A nanobody on a Flavobacterium acetyltransferase domain, one replacement at a time

The target is an N-acetyltransferase domain-containing protein from Flavobacterium, possibly one domain of a longer chain. The binder is a nanobody, a single antibody domain that grips with three loops, CDR1, CDR2 and CDR3. Structures and rankings here are all computed, and no experiment stands behind them. Residues are numbered straight along each chain as shown.

Target sequence: MNVTPTIERVTIKDAAEISDLILNNASFYLRSHYSDAQWRVFKRYYSIETIQQKILKQQMFCAKLGNTIVGTIAIDHDYVVGFYTHVDYANKGIGSKLLRYIEKEAQEMGHSEIYLASSPVGVDFYLKFGWQIVEELAIEYLGVPFVETVMKKRLQSMD
Starting nanobody: QVQLQESGGGLVQPGGSLRLSCAASGSLFRFARLGWYRQAPGKQREQVATITPSGSTDYADSVKGRFTISRDNAKNTVYLQMNSLKPEDTAVYYCNAIVNFAFIGELDSWGQGTQVTVSS

Predicted starting complex, target first:
Amino acid sequence: MNVTPTIERVTIKDAAEISDLILNNASFYLRSHYSDAQWRVFKRYYSIETIQQKILKQQMFCAKLGNTIVGTIAIDHDYVVGFYTHVDYANKGIGSKLLRYIEKEAQEMGHSEIYLASSPVGVDFYLKFGWQIVEELAIEYLGVPFVETVMKKRLQSMD
Amino acid sequence: QVQLQESGGGLVQPGGSLRLSCAASGSLFRFARLGWYRQAPGKQREQVATITPSGSTDYADSVKGRFTISRDNAKNTVYLQMNSLKPEDTAVYYCNAIVNFAFIGELDSWGQGTQVTVSS
């Protein structure tokens, strides 16, 4: 029997563990797709301090196995953000559980449609869960270019 | 980034109406959560109204029923219709656009502001 993670709202005290989880995930899966300049921008935006600010501004949740955070996801109005899983817990259904959880949270918030922006490596995962590609965008921050794919999912109304 | 420019502010009598407009540049407008915020002298900036890409709206309690936010993606413009204005609505009103990305999180853009004064 697989151990089922519990999902709960994060607090400020979780910020260091979450930052570490995100940076380790990105270092393992994403680093080779980014320049040194892009990577420095990424690390700045997922530092402990930045995560603390995100916890205050967004509805952020984590999946736990025992006392270990094994994944994160957040929603900021109708945007799904901050979706990462722990590298050592791959292929245990944590990502799908978190994504379905946040879709339900968004439906309960009254959203008819939700959005995210995906890195190139994440698009196929979201397609499998019924998200649709809207547009690929090239953006620039601090003189550093990034390419992300905007995706959306229509949520069913309660009947 | 999204560049934002407000217009439509001015002096109005209590009970009057104004319509604020915010013109945006760039292709990111239709993906942005748009909002109107206001700041009276000596006070912190506060949210007045927001509207998501899907059209969902949120209003401060103090303006519900009197103010309406709307967006026109074809014109890259967000509006704030303000009715039944009160002296306490006097403030500089700022347009805001937020676009969320997986890599860098949140890009937050602000206009220069437009003054709304409701005469006493």

In its modelled pose, the starting design lays all three loops on the target. In CDR1, the binder's Arg30 and Arg33 form salt bridges with the target's Glu135 and Asp76, while Phe31 lies against Val134, Leu137 and Val150. In CDR2, Thr52 and Ser54 hydrogen-bond to the target's Asp78, and Pro53 rests on Tyr115. CDR3 supplies most of the nonpolar surface: Phe101, Phe103, Ile104 and Leu107 cover a patch that includes the target's Phe42, Ile139, Tyr141 and Phe146. Each round tests one replacement on the reference, the best design so far.

Q: The first round concerns position 107, late in CDR3. What does L107D do to the binder's affinity for the target?
A: It lowers it, by prediction, and the reference stays as it is. Leu107 lies against the target's Tyr141, a nonpolar contact. With Asp107 the model finds no placement it can trust, so there are no new contacts to read. A likely reason is that a charged side chain is a poor substitute for a greasy one against that ring.

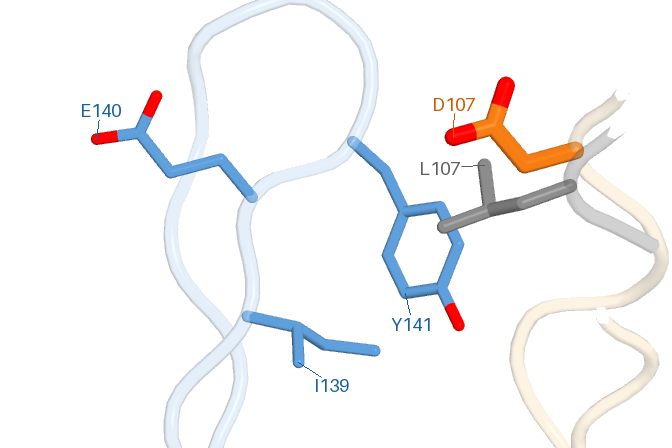
L107D in close-up, with the old side chain gray, the new one orange and the target's residues, including Ile139 and Tyr141, blue. Throughout, dashed lines are the polar contacts of just the one model drawn; the description keeps to bonds found in a majority of the models.

Q: If we swap in the L107A variant, does the binder hold onto the target any differently?
A: Yes, it is predicted to lose hold, and Leu107 is kept. Alanine is nonpolar like leucine but much smaller, so it probably leaves the target's Tyr141 poorly covered. Again the model offers no dependable pose, so this rests on the contact that leucine made.

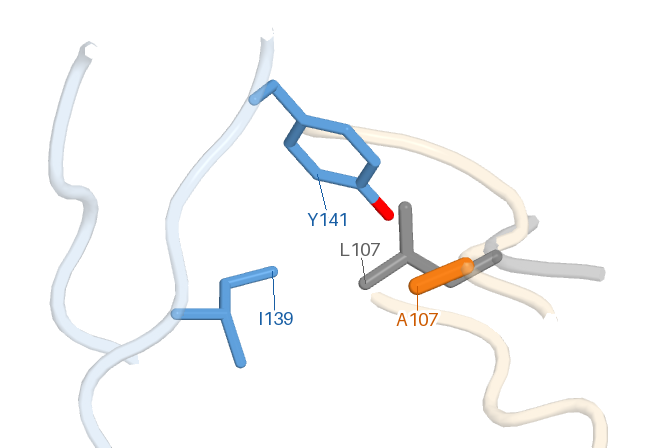
L107A in close-up, with the target's Ile139 and Tyr141.

Q: Can you please tell me, is the A102W variant better, worse, or the same as the reference for binding the target?
A: About the same, as modelled, so it is not carried forward. Ala102, in mid-CDR3, works through its backbone, which hydrogen-bonds to the target's Tyr46 and Glu148. Trp102 gives up both bonds and lies on the target's Ala117 instead, and the neighbouring Phe103 loses its own backbone bond to Glu148. The new nonpolar contact may roughly pay for the lost hydrogen bonds.

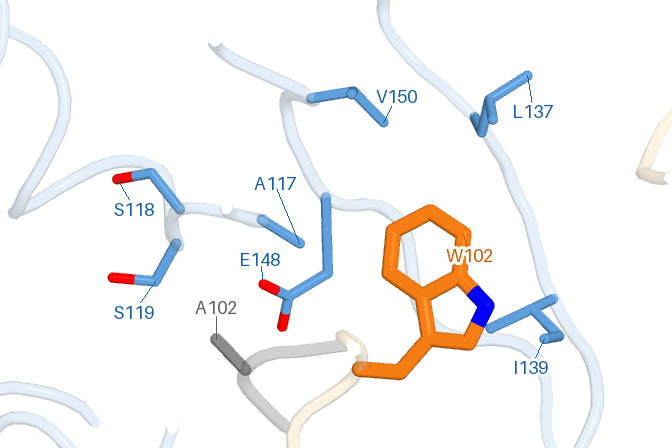
A102W in close-up, with target residues including Ala117, Ile139 and Glu148.

Q: Is the S56I variant a weaker or stronger partner for the target?
A: Stronger, in the model's estimate, and S56I joins the reference. Ser56, in CDR2, is small and polar and has little contact with the target's His111, a loop residue. Ile56 lies directly against that histidine. The larger nonpolar side chain probably helps by covering surface that serine leaves open.

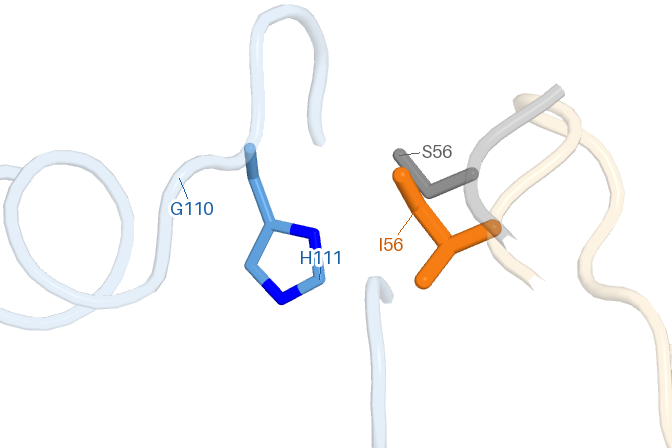
S56I in close-up, with the target's Gly110 and His111.

Q: The reference now carries Ile56. What does E106D do to its affinity for the target?
A: It lowers it, according to the prediction, so Glu106 stays. The charge is unchanged: either residue forms a salt bridge with the target's Lys57 and sits uncomfortably near Asp76, another negative charge. The differences lie nearby. Ala102 and Phe103 lose their backbone hydrogen bonds to the target's Glu148, though Ala102 gains one to Gly82 and Phe101 reaches Ala117. Aspartate's shorter side chain may shift the loop to keep its salt bridge.

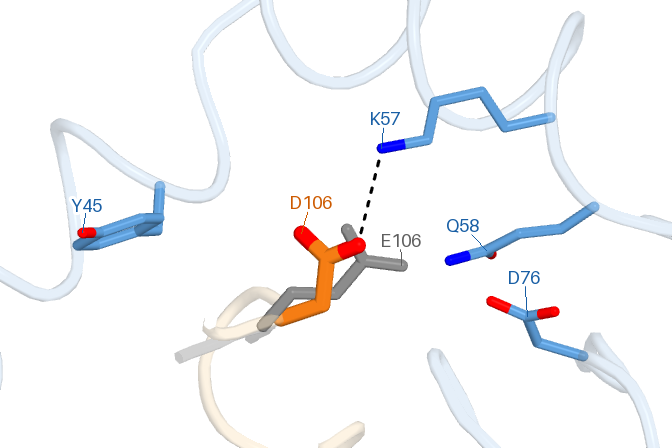
E106D in close-up, with the target's Tyr45, Lys57, Gln58 and Asp76.

Q: If we swap in the I104L variant, does the binder hold onto the target any differently?
A: Yes, it is expected to hold less well, and Ile104 remains. Ile104 sits in CDR3 among the target's Val41, Ile139, Tyr141 and Phe146. Leu104 keeps the last two but trades the others for Phe42, Tyr45 and Tyr46. Meanwhile Arg33 loses its salt bridge with Asp76, and Thr52 and Ser54 lose hydrogen bonds to Asp78. Leucine is the same size but branches differently, so the likely trouble is shape rather than greasiness.

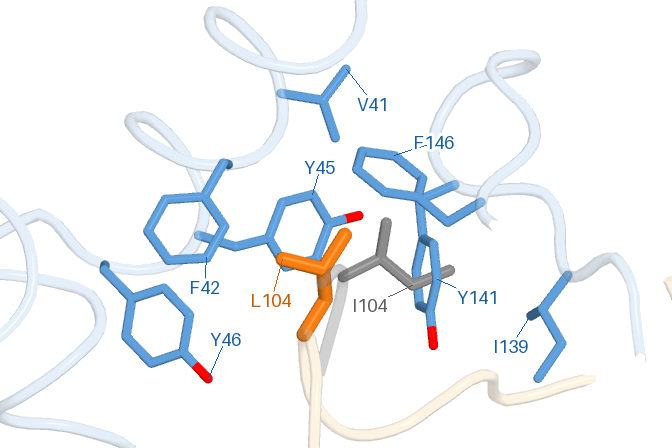
I104L in close-up, with target residues including Val41, Phe42, Ile139 and Tyr141.

Q: Can you please tell me, is the F31M variant better, worse, or the same as the reference for binding the target?
A: Much worse, by prediction, and Phe31 is kept. This CDR1 residue lies over the target's Val134, Glu135, Leu137 and Val150, and its backbone hydrogen-bonds to Tyr79. With Met31 the model has no reliable pose. Methionine is also nonpolar, so the loss suggests that the flat, rigid aromatic ring matters here.

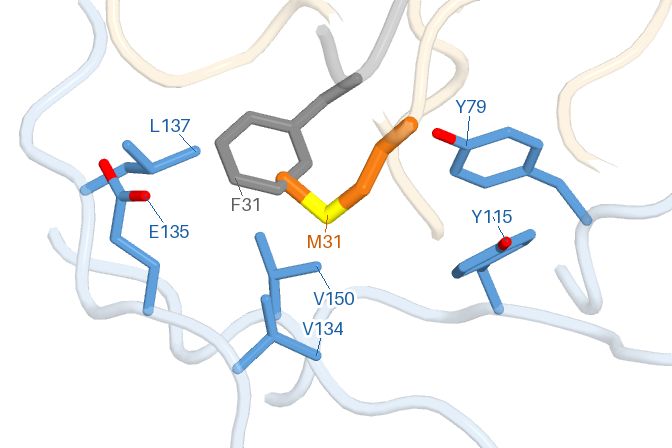
F31M in close-up, with target residues including Tyr79, Val134, Leu137 and Val150.

Q: Is the F103R variant a weaker or stronger partner for the target?
A: Far weaker, it appears from the modelling, so Phe103 stays. In the reference, this CDR3 side chain rests on the target's Tyr34 and Phe146, and its backbone bonds to Glu148. Arg103 yields no convincing pose. Although Glu148 is negatively charged and close by, burying arginine's charge against aromatic rings probably costs more than that attraction could return.

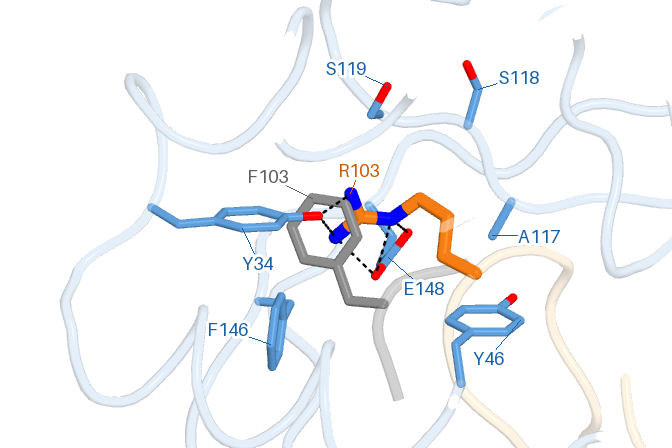
F103R in close-up, with target residues including Tyr34, Phe146 and Glu148.

Q: Position 107 comes up again. What does L107Y do to the binder's affinity for the target?
A: It lowers it sharply, in the computed ranking, and Leu107 stays. A tyrosine might be expected to stack on the target's Tyr141, but the model places it nowhere with confidence. The larger ring may simply not fit, though without a usable pose the contacts cannot confirm this.

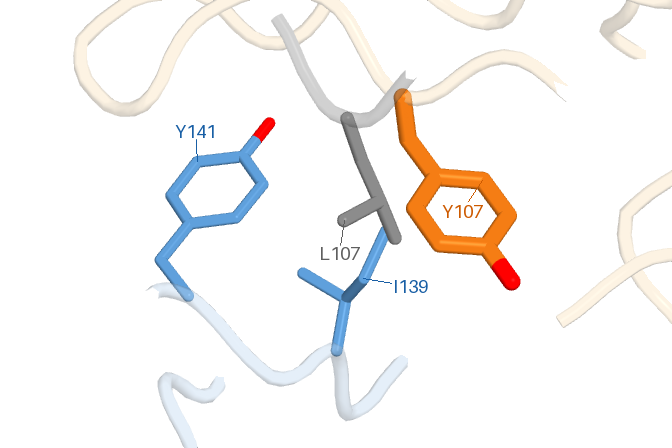
L107Y in close-up, with the target's Ile139 and Tyr141.

Q: If we swap in the I104A variant, does the binder hold onto the target any differently?
A: Yes, it is predicted to lose hold badly, and Ile104 is retained. Isoleucine touches the target's Val41, Ile139, Tyr141 and Phe146 at once. Alanine is too small to fill that space, which probably explains why no credible pose emerges.

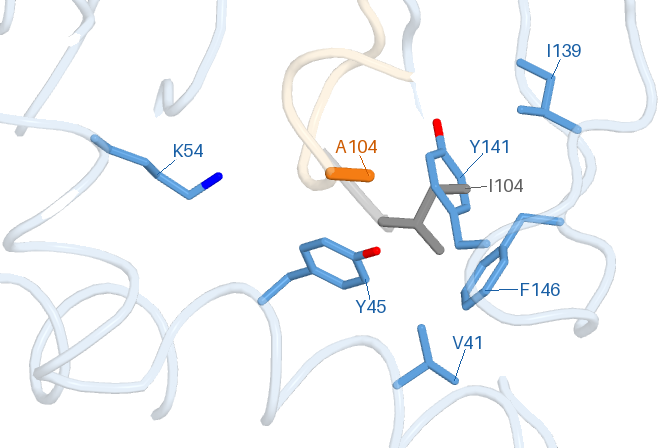
I104A in close-up, with target residues including Val41, Ile139, Tyr141 and Phe146.

Q: Can you please tell me, is the F103M variant better, worse, or the same as the reference for binding the target?
A: Better, by prediction, and F103M joins S56I in the reference. Met103 keeps the contacts with the target's Tyr34 and Phe146 and the backbone hydrogen bond to Glu148, and it adds contacts with Phe42 and with Glu148 itself. A long, flexible, uncharged side chain can probably follow this surface more closely than a rigid ring.

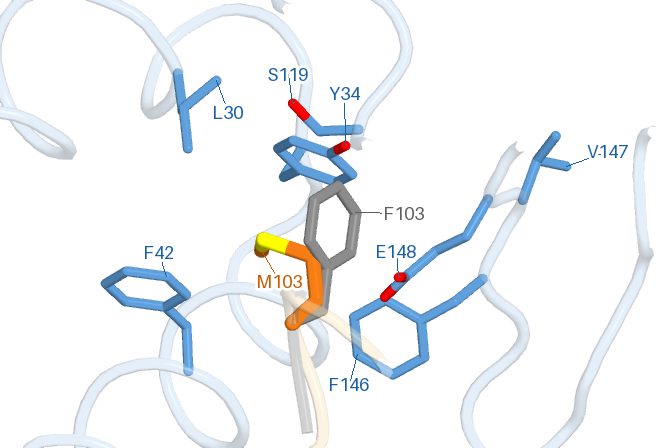
F103M in close-up, with target residues including Tyr34, Phe42, Phe146 and Glu148.

Q: Is the I104T variant a weaker or stronger partner for the target?
A: Much weaker, as computed, and Ile104 stays. Threonine branches close to the backbone as isoleucine does, but it is shorter and carries a hydroxyl group. Among the target's Val41, Ile139, Tyr141 and Phe146, that polar group is likely out of place. No trustworthy pose is available to show where it goes.

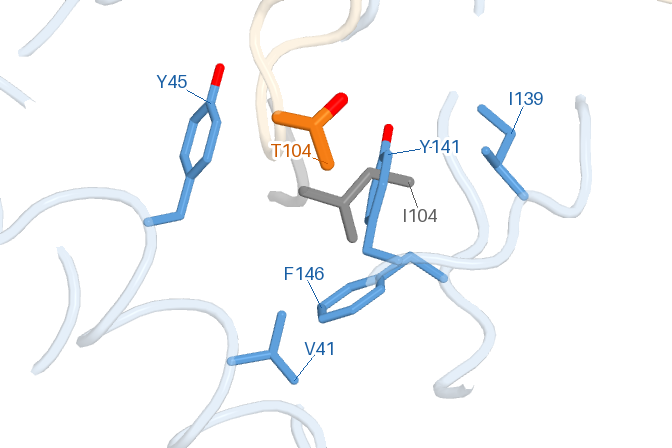
I104T in close-up, with target residues including Val41, Ile139, Tyr141 and Phe146.

Q: Attention returns to CDR2. What does P53V do to the binder's affinity for the target?
A: It raises it, the model predicts, and P53V is carried forward with S56I and F103M. Pro53 rests on the target's Tyr115. Val53 keeps that contact and adds a backbone hydrogen bond to Asp78. Proline's ring limits the hydrogen bonding its backbone can do, and valine has no such limit, which may account for the gain.

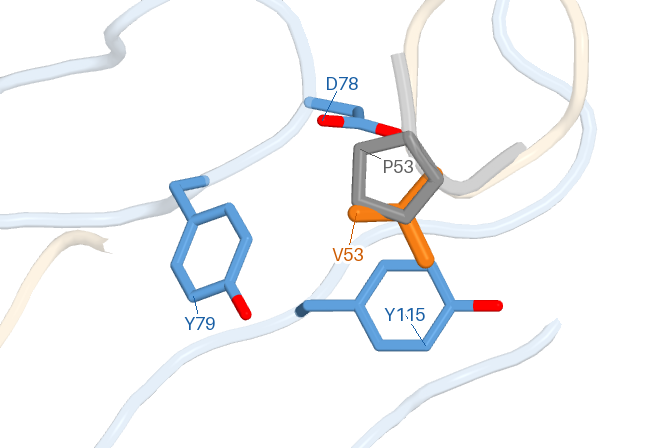
P53V in close-up, with the target's Asp78, Tyr79 and Tyr115.

Q: If we swap in the I104V variant, does the binder hold onto the target any differently?
A: Not really; the prediction is about the same, so Ile104 stays in the reference. Val104 still touches the target's Val41, Tyr141 and Phe146, and only Ile139 is lost. Valine is slightly smaller but keeps both the branching and the nonpolar character of isoleucine, which probably explains how little changes.

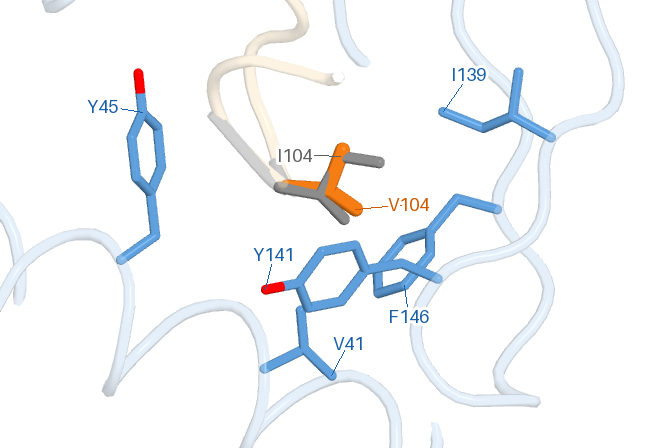
I104V in close-up, with target residues including Val41, Ile139, Tyr141 and Phe146.

Q: Can you please tell me, is the G105I variant better, worse, or the same as the reference for binding the target?
A: Far worse, by prediction, and Gly105 stays. Gly105, in CDR3, has little contact with the target's Tyr45, whereas Ile105 lies on both Tyr45 and Tyr141. Yet Asn100 loses its hydrogen bond to Asp76, Phe101 leaves Leu137 and Met103 leaves Tyr34. Glycine is the most flexible residue, so a bulky one here may force the loop out of shape.

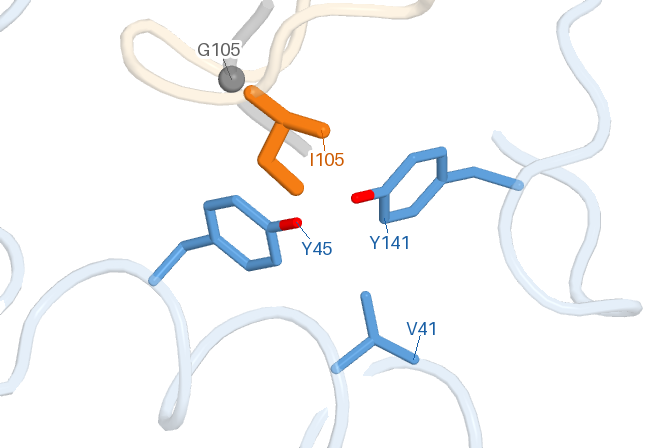
G105I in close-up, with the target's Val41, Tyr45 and Tyr141.

The best design overall therefore carries S56I, F103M and P53V, and is predicted to bind far better than the starting nanobody.

Final nanobody: QVQLQESGGGLVQPGGSLRLSCAASGSLFRFARLGWYRQAPGKQREQVATITVSGITDYADSVKGRFTISRDNAKNTVYLQMNSLKPEDTAVYYCNAIVNFAMIGELDSWGQGTQVTVSS

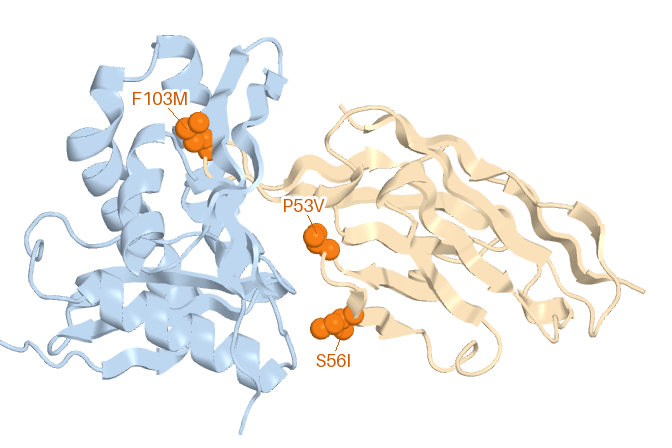
The whole final complex, with the target pale blue, the binder pale orange and the side chains that differ from the start shown as orange spheres.

What does this target want from a binder? The predictions favor a nonpolar CDR3 that fits closely. Position 104 needs a side chain that is both greasy and branched next to the backbone: isoleucine and valine rank alike, while leucine, alanine and threonine all fall behind. Position 107 favors leucine over a charged, a small or a large aromatic residue. Position 103 favors flexible methionine over phenylalanine and rejects arginine, whereas position 31 in CDR1 favors phenylalanine over methionine, so one nonpolar residue cannot always stand in for another. In CDR2, isoleucine at 56 covers the target's His111, and valine at 53 pairs contact on Tyr115 with a backbone bond to Asp78.

Some positions call for restraint. Glycine is favored over isoleucine at 105, even though isoleucine makes more contact of its own. Glutamate is favored over aspartate at 106, although it stays close to the target's Asp76, and no uncharged residue is tried there. Tryptophan at 102 brings no clear gain. The polar contacts of Arg30, Arg33, Thr52 and Ser54 with the target's acidic residues persist in the final model, but no round replaces them, so their importance is only presumed. Above all, the predictions warn against placing charge in the greasy patch, leaving it underfilled, or adding bulk that disturbs the loop.